# Recognizing a SET domain at its terminal tryptophan

Near the end of the target chain, a tryptophan sat beside a phenylalanine in a short helix, offering broad aromatic faces to a partner. The target was a SET domain-containing protein from unclassified Alphaproteobacteria, and the partner was a 94-residue minibinder. All structures and outcomes here were computed predictions, untested by experiment.

Target sequence: MSEVFRKACNQNEACVPLDWGVRTQKAVPGSSPGRGRGLFAGGHIARGEIVDRACTVFISAEQAKALDAMQPLGDFYFEHPRAKEEGLMVLGMASLCNHADQPNAHVRFVDGGPCGWVAELYALDDIPAGAEITYKYRCALWFQEVK

Starting binder: SVSIDDDEISFTVEDDDDKEYDLDLEIYSDDDDREGTLYVEDEDGDEYEYDVNPFVFEDINGTYYIALRNDDTSDFSNFNITKDGEVFLSNTRR

Co-folded model of the target and the binder:
């Protein structure tokens, strides 16, 4: 068992609140040739570092249907983690990232209880300064492919 | 059902067609904890084994976020496992 599981066990610290103000100064918007605006590393970002932690706005299933027909707003919201027909509009930098099939970052949604869902954009690998920060927009189960 | 141990996470997932897969993720305690093996058994009993680069995080609520990259193909998948054992798939941008 790696130390990751043991370090992540916070049962005795369940009362510790999230640091809602965390935002690294190392993530900056910029031009991504051929892909419009993207998010870039202004300095080295370590594996596991949270690039941005942001609040979200809940999108009902009815609202998501309407948004799917609206550009550009329909291109910027995320699928709700517990209900695929619903959504979350992330009020932070995760919405600025372009897609890559081999991403260096990912977005997770933490249940903040009464404060709603919180989006954490975090690094999957060390990201060198100047590199574009990307995540995979749709993550399939790659082992389900027919042989 | 979900089982989480020192170096092993076992759980079941369903794909979009309601097909079940039994997954067993072994994580090796090397310098960077970036190596593991994913064992997959599908509904037909066929078994598959993949070398993976896992990233595992547990949040304040006890939910596990597991990001898995296939070491050979670089394909990427992720899973979320609540403290009550519910497994759900990726946070996907629409």
């Amino acid at each position: 068992m790696s130390e990751v599981f043991r370090k992540a066990c916070n049962q005795n610290e369940a009362c510790v609140p999230l640091d809602w103000g965390v935002r690294t100064q190392k993530a900056v918007p910029g031009s991504s040739p051929g892909r419009g605006r993207g998010l870039f590393a202004g300095g080295h970002i370590a594996r596991g570092e949270i690039v941005d932690r942001a609040c979200t706005v809940f999108i009902s299933a009815e609202q998501a249907k309407a948004l799917d027909a609206m550009q550009p707003l329909g291109d910027f919201y995320f699928e709700h983690p517990r209900a695929k027909e619903e959504g979350l509009m992330v009020l932070g930098m995760a919405s600025l990232c372009n897609h890559a099939d081999q991403p260096n970052a990912h977005v997770r949604f933490v249940d903040g209880g009464p404060c709603g869902w919180v989006a954490e954009l975090y690094a999957l690998d060390d990201i060198p300064a100047g590199a574009e920060i990307t995540y995979k927009y749709r993550c399939a189960l790659w082992f389900q492919e027919v042989k | 059902s979900v089982s989480i141990d020192d170096d092993e996470i076992s759980f079941t997932v369903e794909d979009d067609d309601d097909k079940e897969y039994d997954l067993d993720l072994e994580i090796y305690s090397d310098d960077d904890d970036r190596e593991g093996t994913l064992y997959v058994e599908d509904e037909d009993g066929d078994e598959y084994e993949y070398d993976v680069n896992p990233f595992v995080f547990e949040d304040i609520n006890g939910t596990y976020y597991i990001a898995l990259r296939n070491d050979d193909t670089s394909d990427f998948s992720n899973f979320n496992i609540t403290k009550d054992g519910e497994v759900f798939l990726s946070n996907t941008r629409r």

Each candidate was made from, and compared with, the best design so far, called the baseline. Mutated residues always belong to the binder, and the residues they touch belong to the target.

## The surface around the target's His106

The first candidate changed phenylalanine 76 to leucine and asparagine 78 to serine. Phe76 had rested against His106, Leu124, Lys136 and Cys139, while Asn78 had hydrogen-bonded to His106. The predicted effect was positive, and this became the baseline. Leu76 still met His106 and Cys139, Ser78 kept the hydrogen bond, and binder Leu68 gained a backbone bond to Trp142. Smaller side chains may have let the strand settle closer.

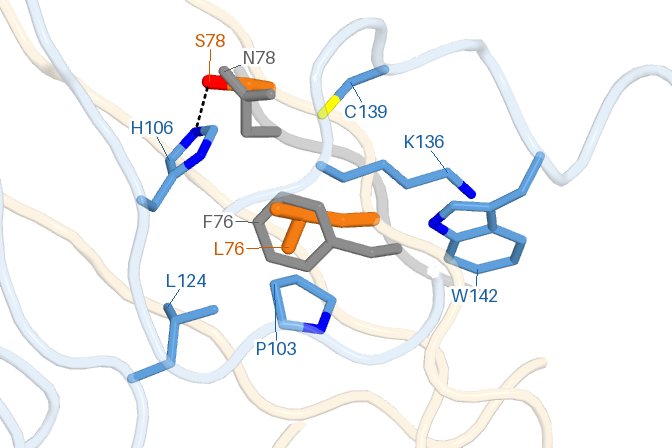
Phenylalanine 76 to leucine and asparagine 78 to serine near His106 and Cys139, with old side chains gray, new ones orange and target residues blue. These views use one predicted model apiece and draw its polar contacts as dashes; a bond that most other predictions lack is treated as absent in the text.

Next came asparagine 70 to glutamate, a position against Trp142, and leucine 76 to lysine, beside His106 and Cys139. The pair was predicted to destabilize the complex severely, and the baseline stood. No reliable binding arrangement emerged. Burying new charges against these largely uncharged surfaces was probably costly.

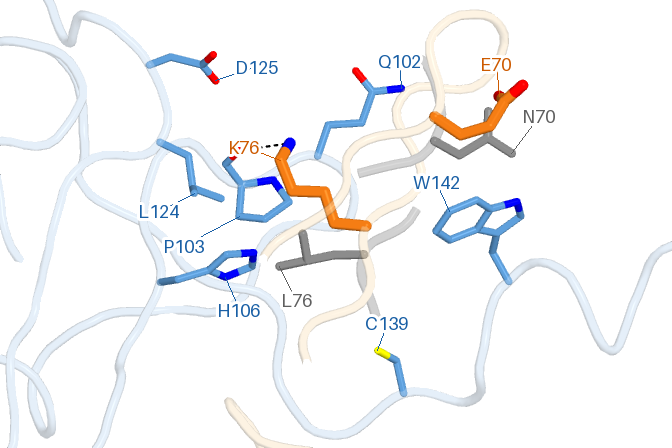
Leucine 76 to lysine and asparagine 70 to glutamate, with the target's His106, Cys139 and Trp142.

## The Tyr122 edge of the target and the binder's tail

On the binder's fourth strand, a candidate changed phenylalanine 55 to tyrosine and phenylalanine 57 to histidine. Phe55 had touched Arg47, Tyr122 and Leu124, and Phe57 had touched Arg108. These mutations were predicted to strengthen binding and were carried forward. Tyr55 lay against Gly48 and Tyr122, and His57 stayed on Arg108. More polar rings plausibly suited this arginine-flanked edge, though their separate contributions were unknown.

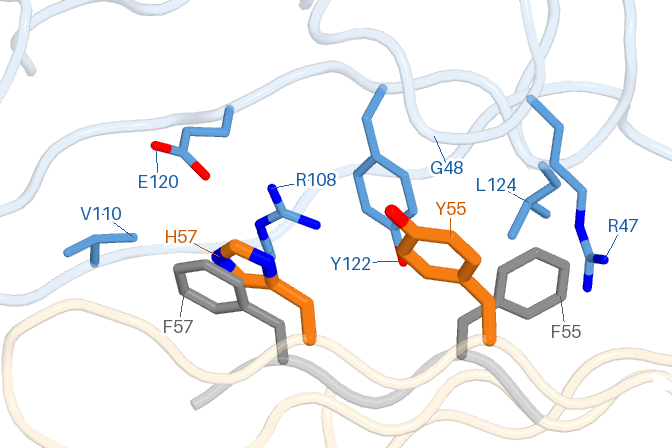
Phenylalanine 55 to tyrosine and phenylalanine 57 to histidine, near the target's Arg47, Gly48, Arg108 and Tyr122.

Another combined phenylalanine 79 to glutamate with threonine 92 to methionine. Phe79 had covered Leu141 and Phe143; Thr92, in the tail, had touched Phe78 and hydrogen-bonded to the backbone of Glu79, Lys136 and Tyr137. The predicted effect was strongly negative, and both were dropped. The binder could not be placed with confidence. A carboxylate facing a hydrophobic patch was the likelier cause, but methionine was never tested alone.

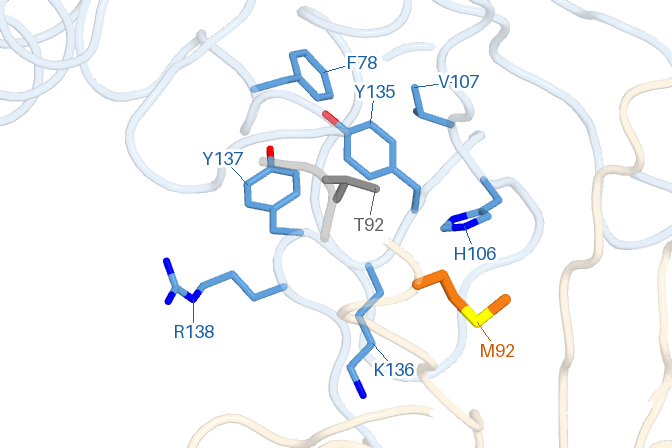
Threonine 92 to methionine, laid onto the earlier pose, near the target's Phe78, Lys136 and Tyr137.

Tyrosine 55 to histidine was then paired with asparagine 91 to arginine. Tyr55 had contacted Gly48 and Tyr122, and Asn91 had bonded to the Cys139 backbone. Binding was predicted to weaken, so the baseline stayed. His55 formed hydrogen bonds to Arg47 and the Leu124 backbone, and Arg91 reached Glu79, but binder Arg93 lost its bond to Cys97. A disturbed tail may have outweighed the gains.

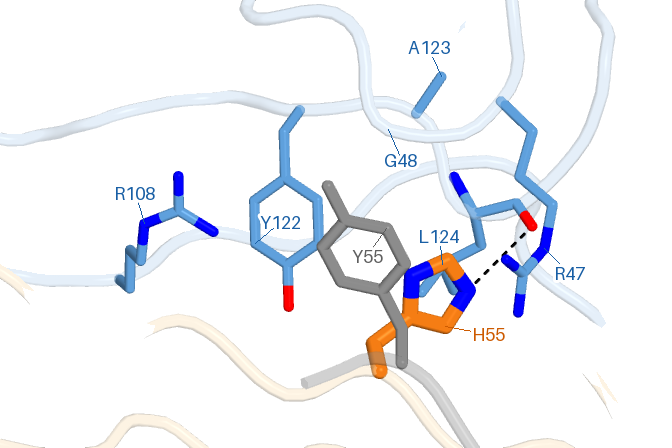
Tyrosine 55 to histidine, near the target's Arg47, Tyr122 and Leu124.

A broader candidate changed tyrosine 55 to proline, leucine 68 to phenylalanine, serine 90 to glutamine and arginine 94 to leucine. Tyr55 had met Gly48 and Tyr122, Leu68 had bonded to Trp142 through its backbone, and Ser90 had grazed Cys139. Arg94 had held Tyr77 and formed a salt bridge with Asp68. The set was predicted to destabilize the complex and was discarded. Phe68 kept its bond and Gln90 gained one to the Val107 backbone, but Pro55 only brushed Leu124 and Leu94 merely touched Tyr77. Losing the ring and the salt bridge probably both mattered.

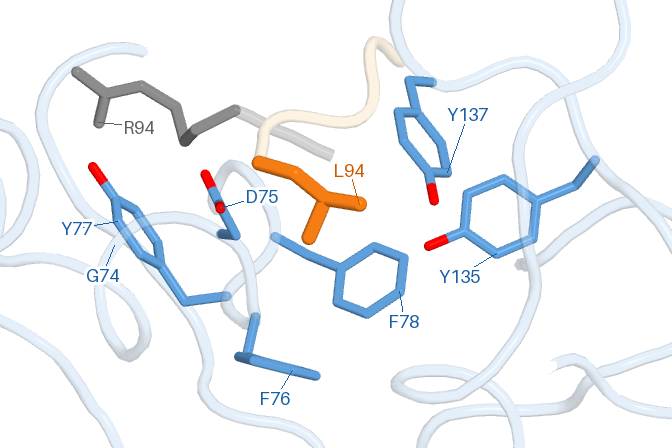
Arginine 94 to leucine, near the target's Asp75, Phe76 and Tyr77.

The following mutations were tyrosine 50 to leucine, asparagine 61 to serine, arginine 69 to lysine and arginine 93 to tyrosine. Tyr50 had covered Trp142 and Phe143, Asn61 had bonded to the Asp111 backbone, and Arg69 had paired with Asp125. Arg93 had nestled among aromatic rings, bonding to the backbone of Asp75, Ser95 and Cys97. Together they were predicted to weaken binding drastically, and none was kept. No dependable pose remained. Tyrosine could hardly reproduce arginine's spread of hydrogen-bond donors, although any of the mutations might have contributed.

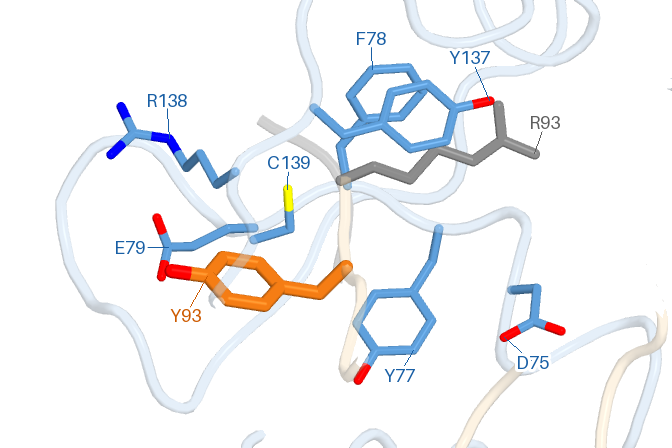
Arginine 93 to tyrosine, near the target's Asp75, Phe78 and Tyr137.

Valine 56 to isoleucine, at a position without lasting target contact, accompanied a second try of asparagine 91 to arginine, where Asn91 had bonded to the Cys139 backbone. The predicted effect was sharply negative, leaving the baseline in place. Ile56 remained uninvolved, while Arg91 traded its hold on Cys139 for a salt bridge with Glu79. Arginine 91 had now appeared in two setbacks, suggesting that it fitted the tail poorly, but the contacts did not explain the size of this one.

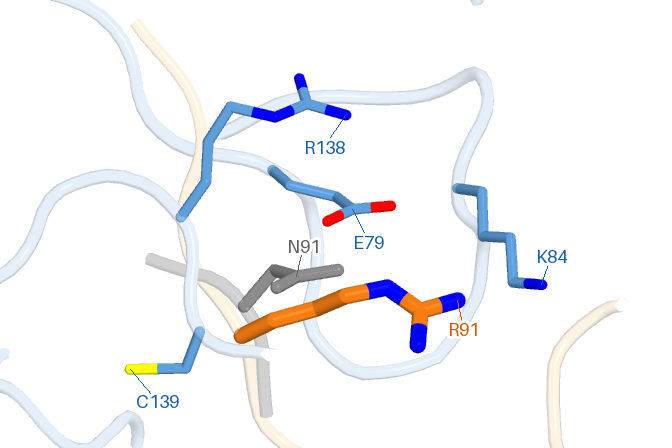
Asparagine 91 to arginine, near the target's Glu79 and Cys139.

## The target's Pro81, Tyr137 and Cys139 region

One candidate joined tyrosine 55 to histidine, phenylalanine 88 to tyrosine, serine 90 to glutamine and threonine 92 to leucine. Tyr55 had touched Gly48 and Tyr122, Phe88 had leaned on Arg82, and Ser90 had skimmed Cys139. Thr92 had met Phe78 and bonded to the neighboring target backbone. This combination was predicted to stabilize the complex and became the baseline.

His55 again bonded to Arg47 and the Leu124 backbone, Tyr88 stayed on Arg82, and Gln90 reached Pro81. Leu92 fitted among Phe78, His106, Val107, Tyr135 and Tyr137, with backbone bonds to Glu79 and Tyr137. Filling this mostly aromatic hollow was a plausible gain. The result also pointed to Arg91, rather than His55, as the trouble in their earlier pairing.

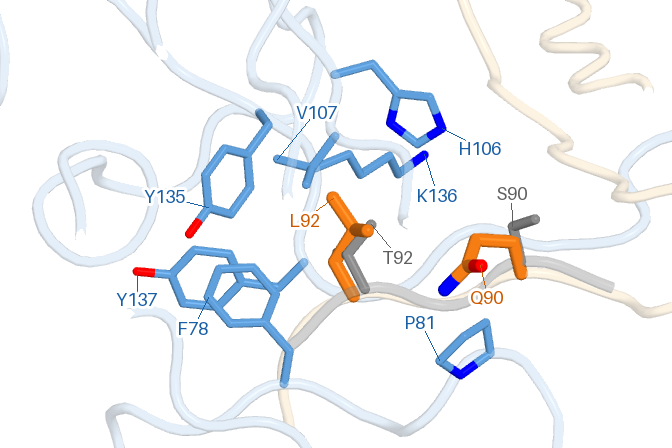
Threonine 92 to leucine and serine 90 to glutamine, near the target's Phe78, Pro81, Val107 and Tyr137.

The next carried alanine 67 to glutamate, asparagine 70 to aspartate, leucine 76 to isoleucine and glutamine 90 to leucine. Ala67 had lightly touched His106 and Tyr122, Asn70 had met Trp142, Leu76 had contacted His106 and Cys139, and Gln90 had rested on Pro81. Predicted binding weakened greatly, and the candidate was set aside. Glu67 bonded to Tyr122, Asp70 stayed on Trp142, and Leu90 added Phe109. However, Ile76 left His106 for Pro103, and binder His55 released Arg47. Partly buried acids and isoleucine's different branching may have upset the fit.

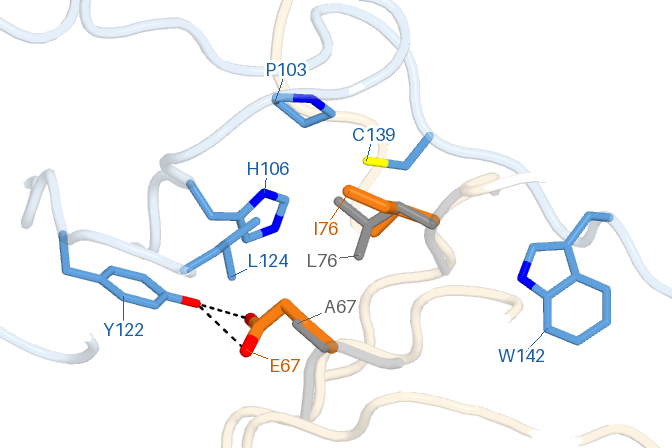
Leucine 76 to isoleucine and alanine 67 to glutamate, near the target's Pro103, His106, Tyr122 and Cys139.

Then came tyrosine 48 to phenylalanine, leucine 76 to phenylalanine, arginine 93 to alanine and arginine 94 to leucine. Tyr48 had touched Val146, Leu76 had met His106 and Cys139, and the arginines had gripped the region around Asp68, Tyr77 and Tyr137. The predicted destabilization was large, so the baseline was retained. The binder shifted: Ala93 and Leu94 only grazed Trp142, Phe48 scarcely reached Val146, and Phe76 lay on His106 and Leu124. Removing both arginines probably unmoored the tail.

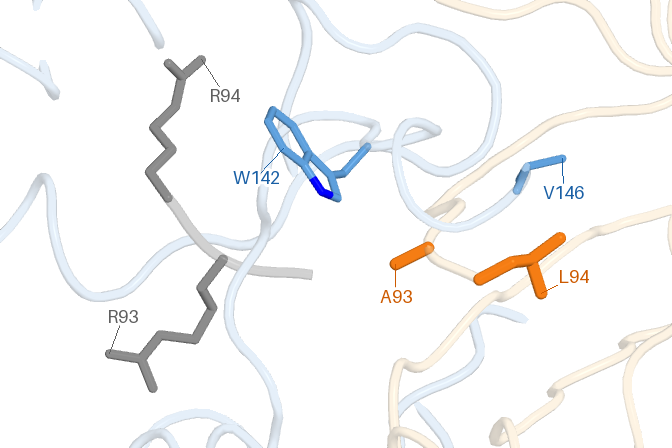
Arginine 93 to alanine and arginine 94 to leucine, with the old binder laid onto the new pose, near the target's Trp142 and Val146.

## The target's Arg108 strand and Trp142 helix

A further candidate changed aspartate 30 to serine, histidine 57 to phenylalanine, asparagine 80 to leucine and leucine 89 to isoleucine. Asp30 had no steady partner, His57 had touched Arg108, Asn80 had bonded to Arg82, and Leu89 had met Leu141. The predicted effect was about neutral, and the baseline continued. Phe57 and Ile89 kept those partners, and Ser30 still had none. Leu80 lost the Arg82 bond, but binder Glu86 formed a salt bridge there, perhaps compensating.

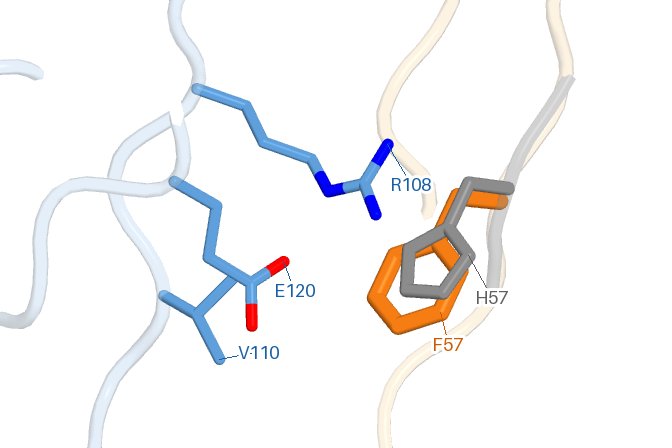
Histidine 57 to phenylalanine, near the target's Arg108 and Val110.

Asparagine 70 to arginine and aspartate 75 to serine were tried with serine 78 to glutamate and glutamine 90 to serine. Asn70 and Asp75 had flanked Trp142, with Asp75 also pairing with Lys136. Ser78 had bonded to His106, and Gln90 had touched Pro81. The predicted effect was negative, and nothing was adopted. Arg70 and Ser75 still met Trp142, but the Lys136 salt bridge and His106 hydrogen bond disappeared, and Ser90 left Pro81. These losses likely added up.

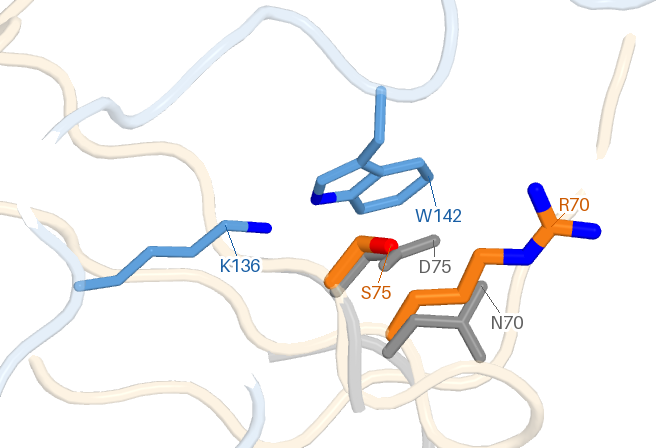
Aspartate 75 to serine and asparagine 70 to arginine, near the target's Lys136 and Trp142.

Near the binder's start, glutamate 14 to methionine was combined with tyrosine 21 to glutamine. Glu14 had brushed Leu141, and Tyr21 had lain against Phe143 and Gln144. Predicted binding was essentially unchanged, as was the baseline. Met14 remained marginal, Gln21 still touched Phe143, and binder Asp16 exchanged its Lys84 salt bridge for hydrogen bonds to Gln144. This rim seemed able to rearrange cheaply.

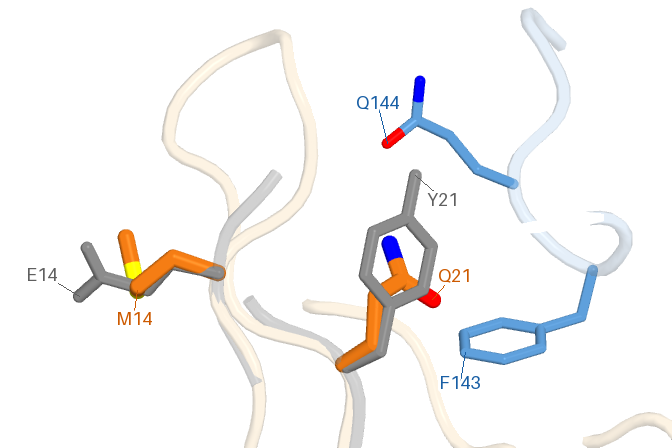
Tyrosine 21 to glutamine and glutamate 14 to methionine, near the target's Phe143 and Gln144.

Another candidate brought aspartate 15 to methionine, tyrosine 65 to glutamine, leucine 89 to asparagine and glutamine 90 to glutamate. Asp15 had bonded to Gln144, Tyr65 had spanned Arg108, Phe109 and Val110, Leu89 had met Leu141, and Gln90 had touched Pro81. These mutations were predicted to destabilize the complex and were not retained. Met15 reached Leu141 and Phe143, and Glu90 added Phe109. Gln65 kept a bond to the Phe109 backbone but covered only Arg108, while Asn89 hardly reached Leu141. Reduced nonpolar packing at 65 and 89 was a likely cost.

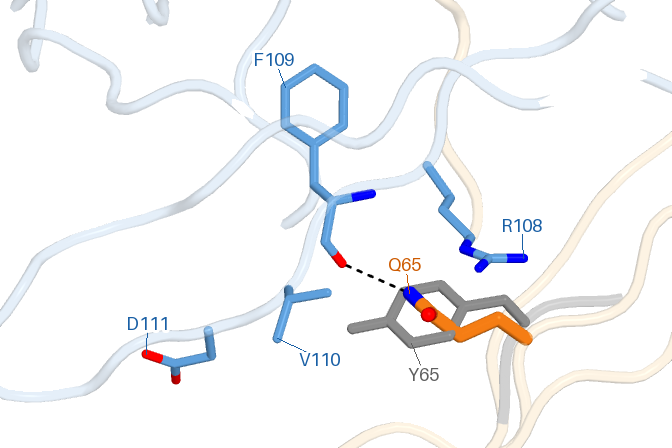
Tyrosine 65 to glutamine, near the target's Arg108, Phe109 and Val110.

## The interface as a whole

The best design carried His55, His57, Leu76, Ser78, Tyr88, Gln90 and Leu92. It was predicted to bind far more strongly than the starting design, through a confidently modelled interface.

Final binder: SVSIDDDEISFTVEDDDDKEYDLDLEIYSDDDDREGTLYVEDEDGDEYEYDVNPHVHEDINGTYYIALRNDDTSDLSSFNITKDGEVYLQNLRR

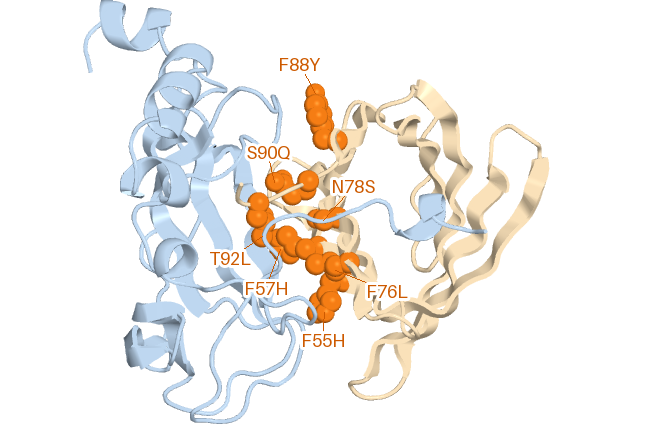
The final complex, with the target pale blue, the binder pale orange and side chains that differ from the start as orange spheres.

Because mutations came in groups, preferences at single positions remained inferences. The predictions favored hydrophobic cover for the target's Leu141, Trp142 and Phe143, supplied by binder Leu38, Tyr50, Phe79 and Leu89. Against the target's His106, they favored leucine at 76 and a small hydrogen-bonding residue at 78. A polar ring at 55 suited the Arg47 edge, and tyrosine at 65 suited the Arg108 strand. In the tail, they favored asparagine at 91, leucine at 92 in the aromatic hollow, and arginines at 93 and 94 for backbone bonds and the salt bridge to the target's Asp68.

Binder positions 21 and 57 appeared tolerant. The predictions argued against introducing charge at 70, 76 or 79, placing arginine at 91, or giving up the tail's arginines.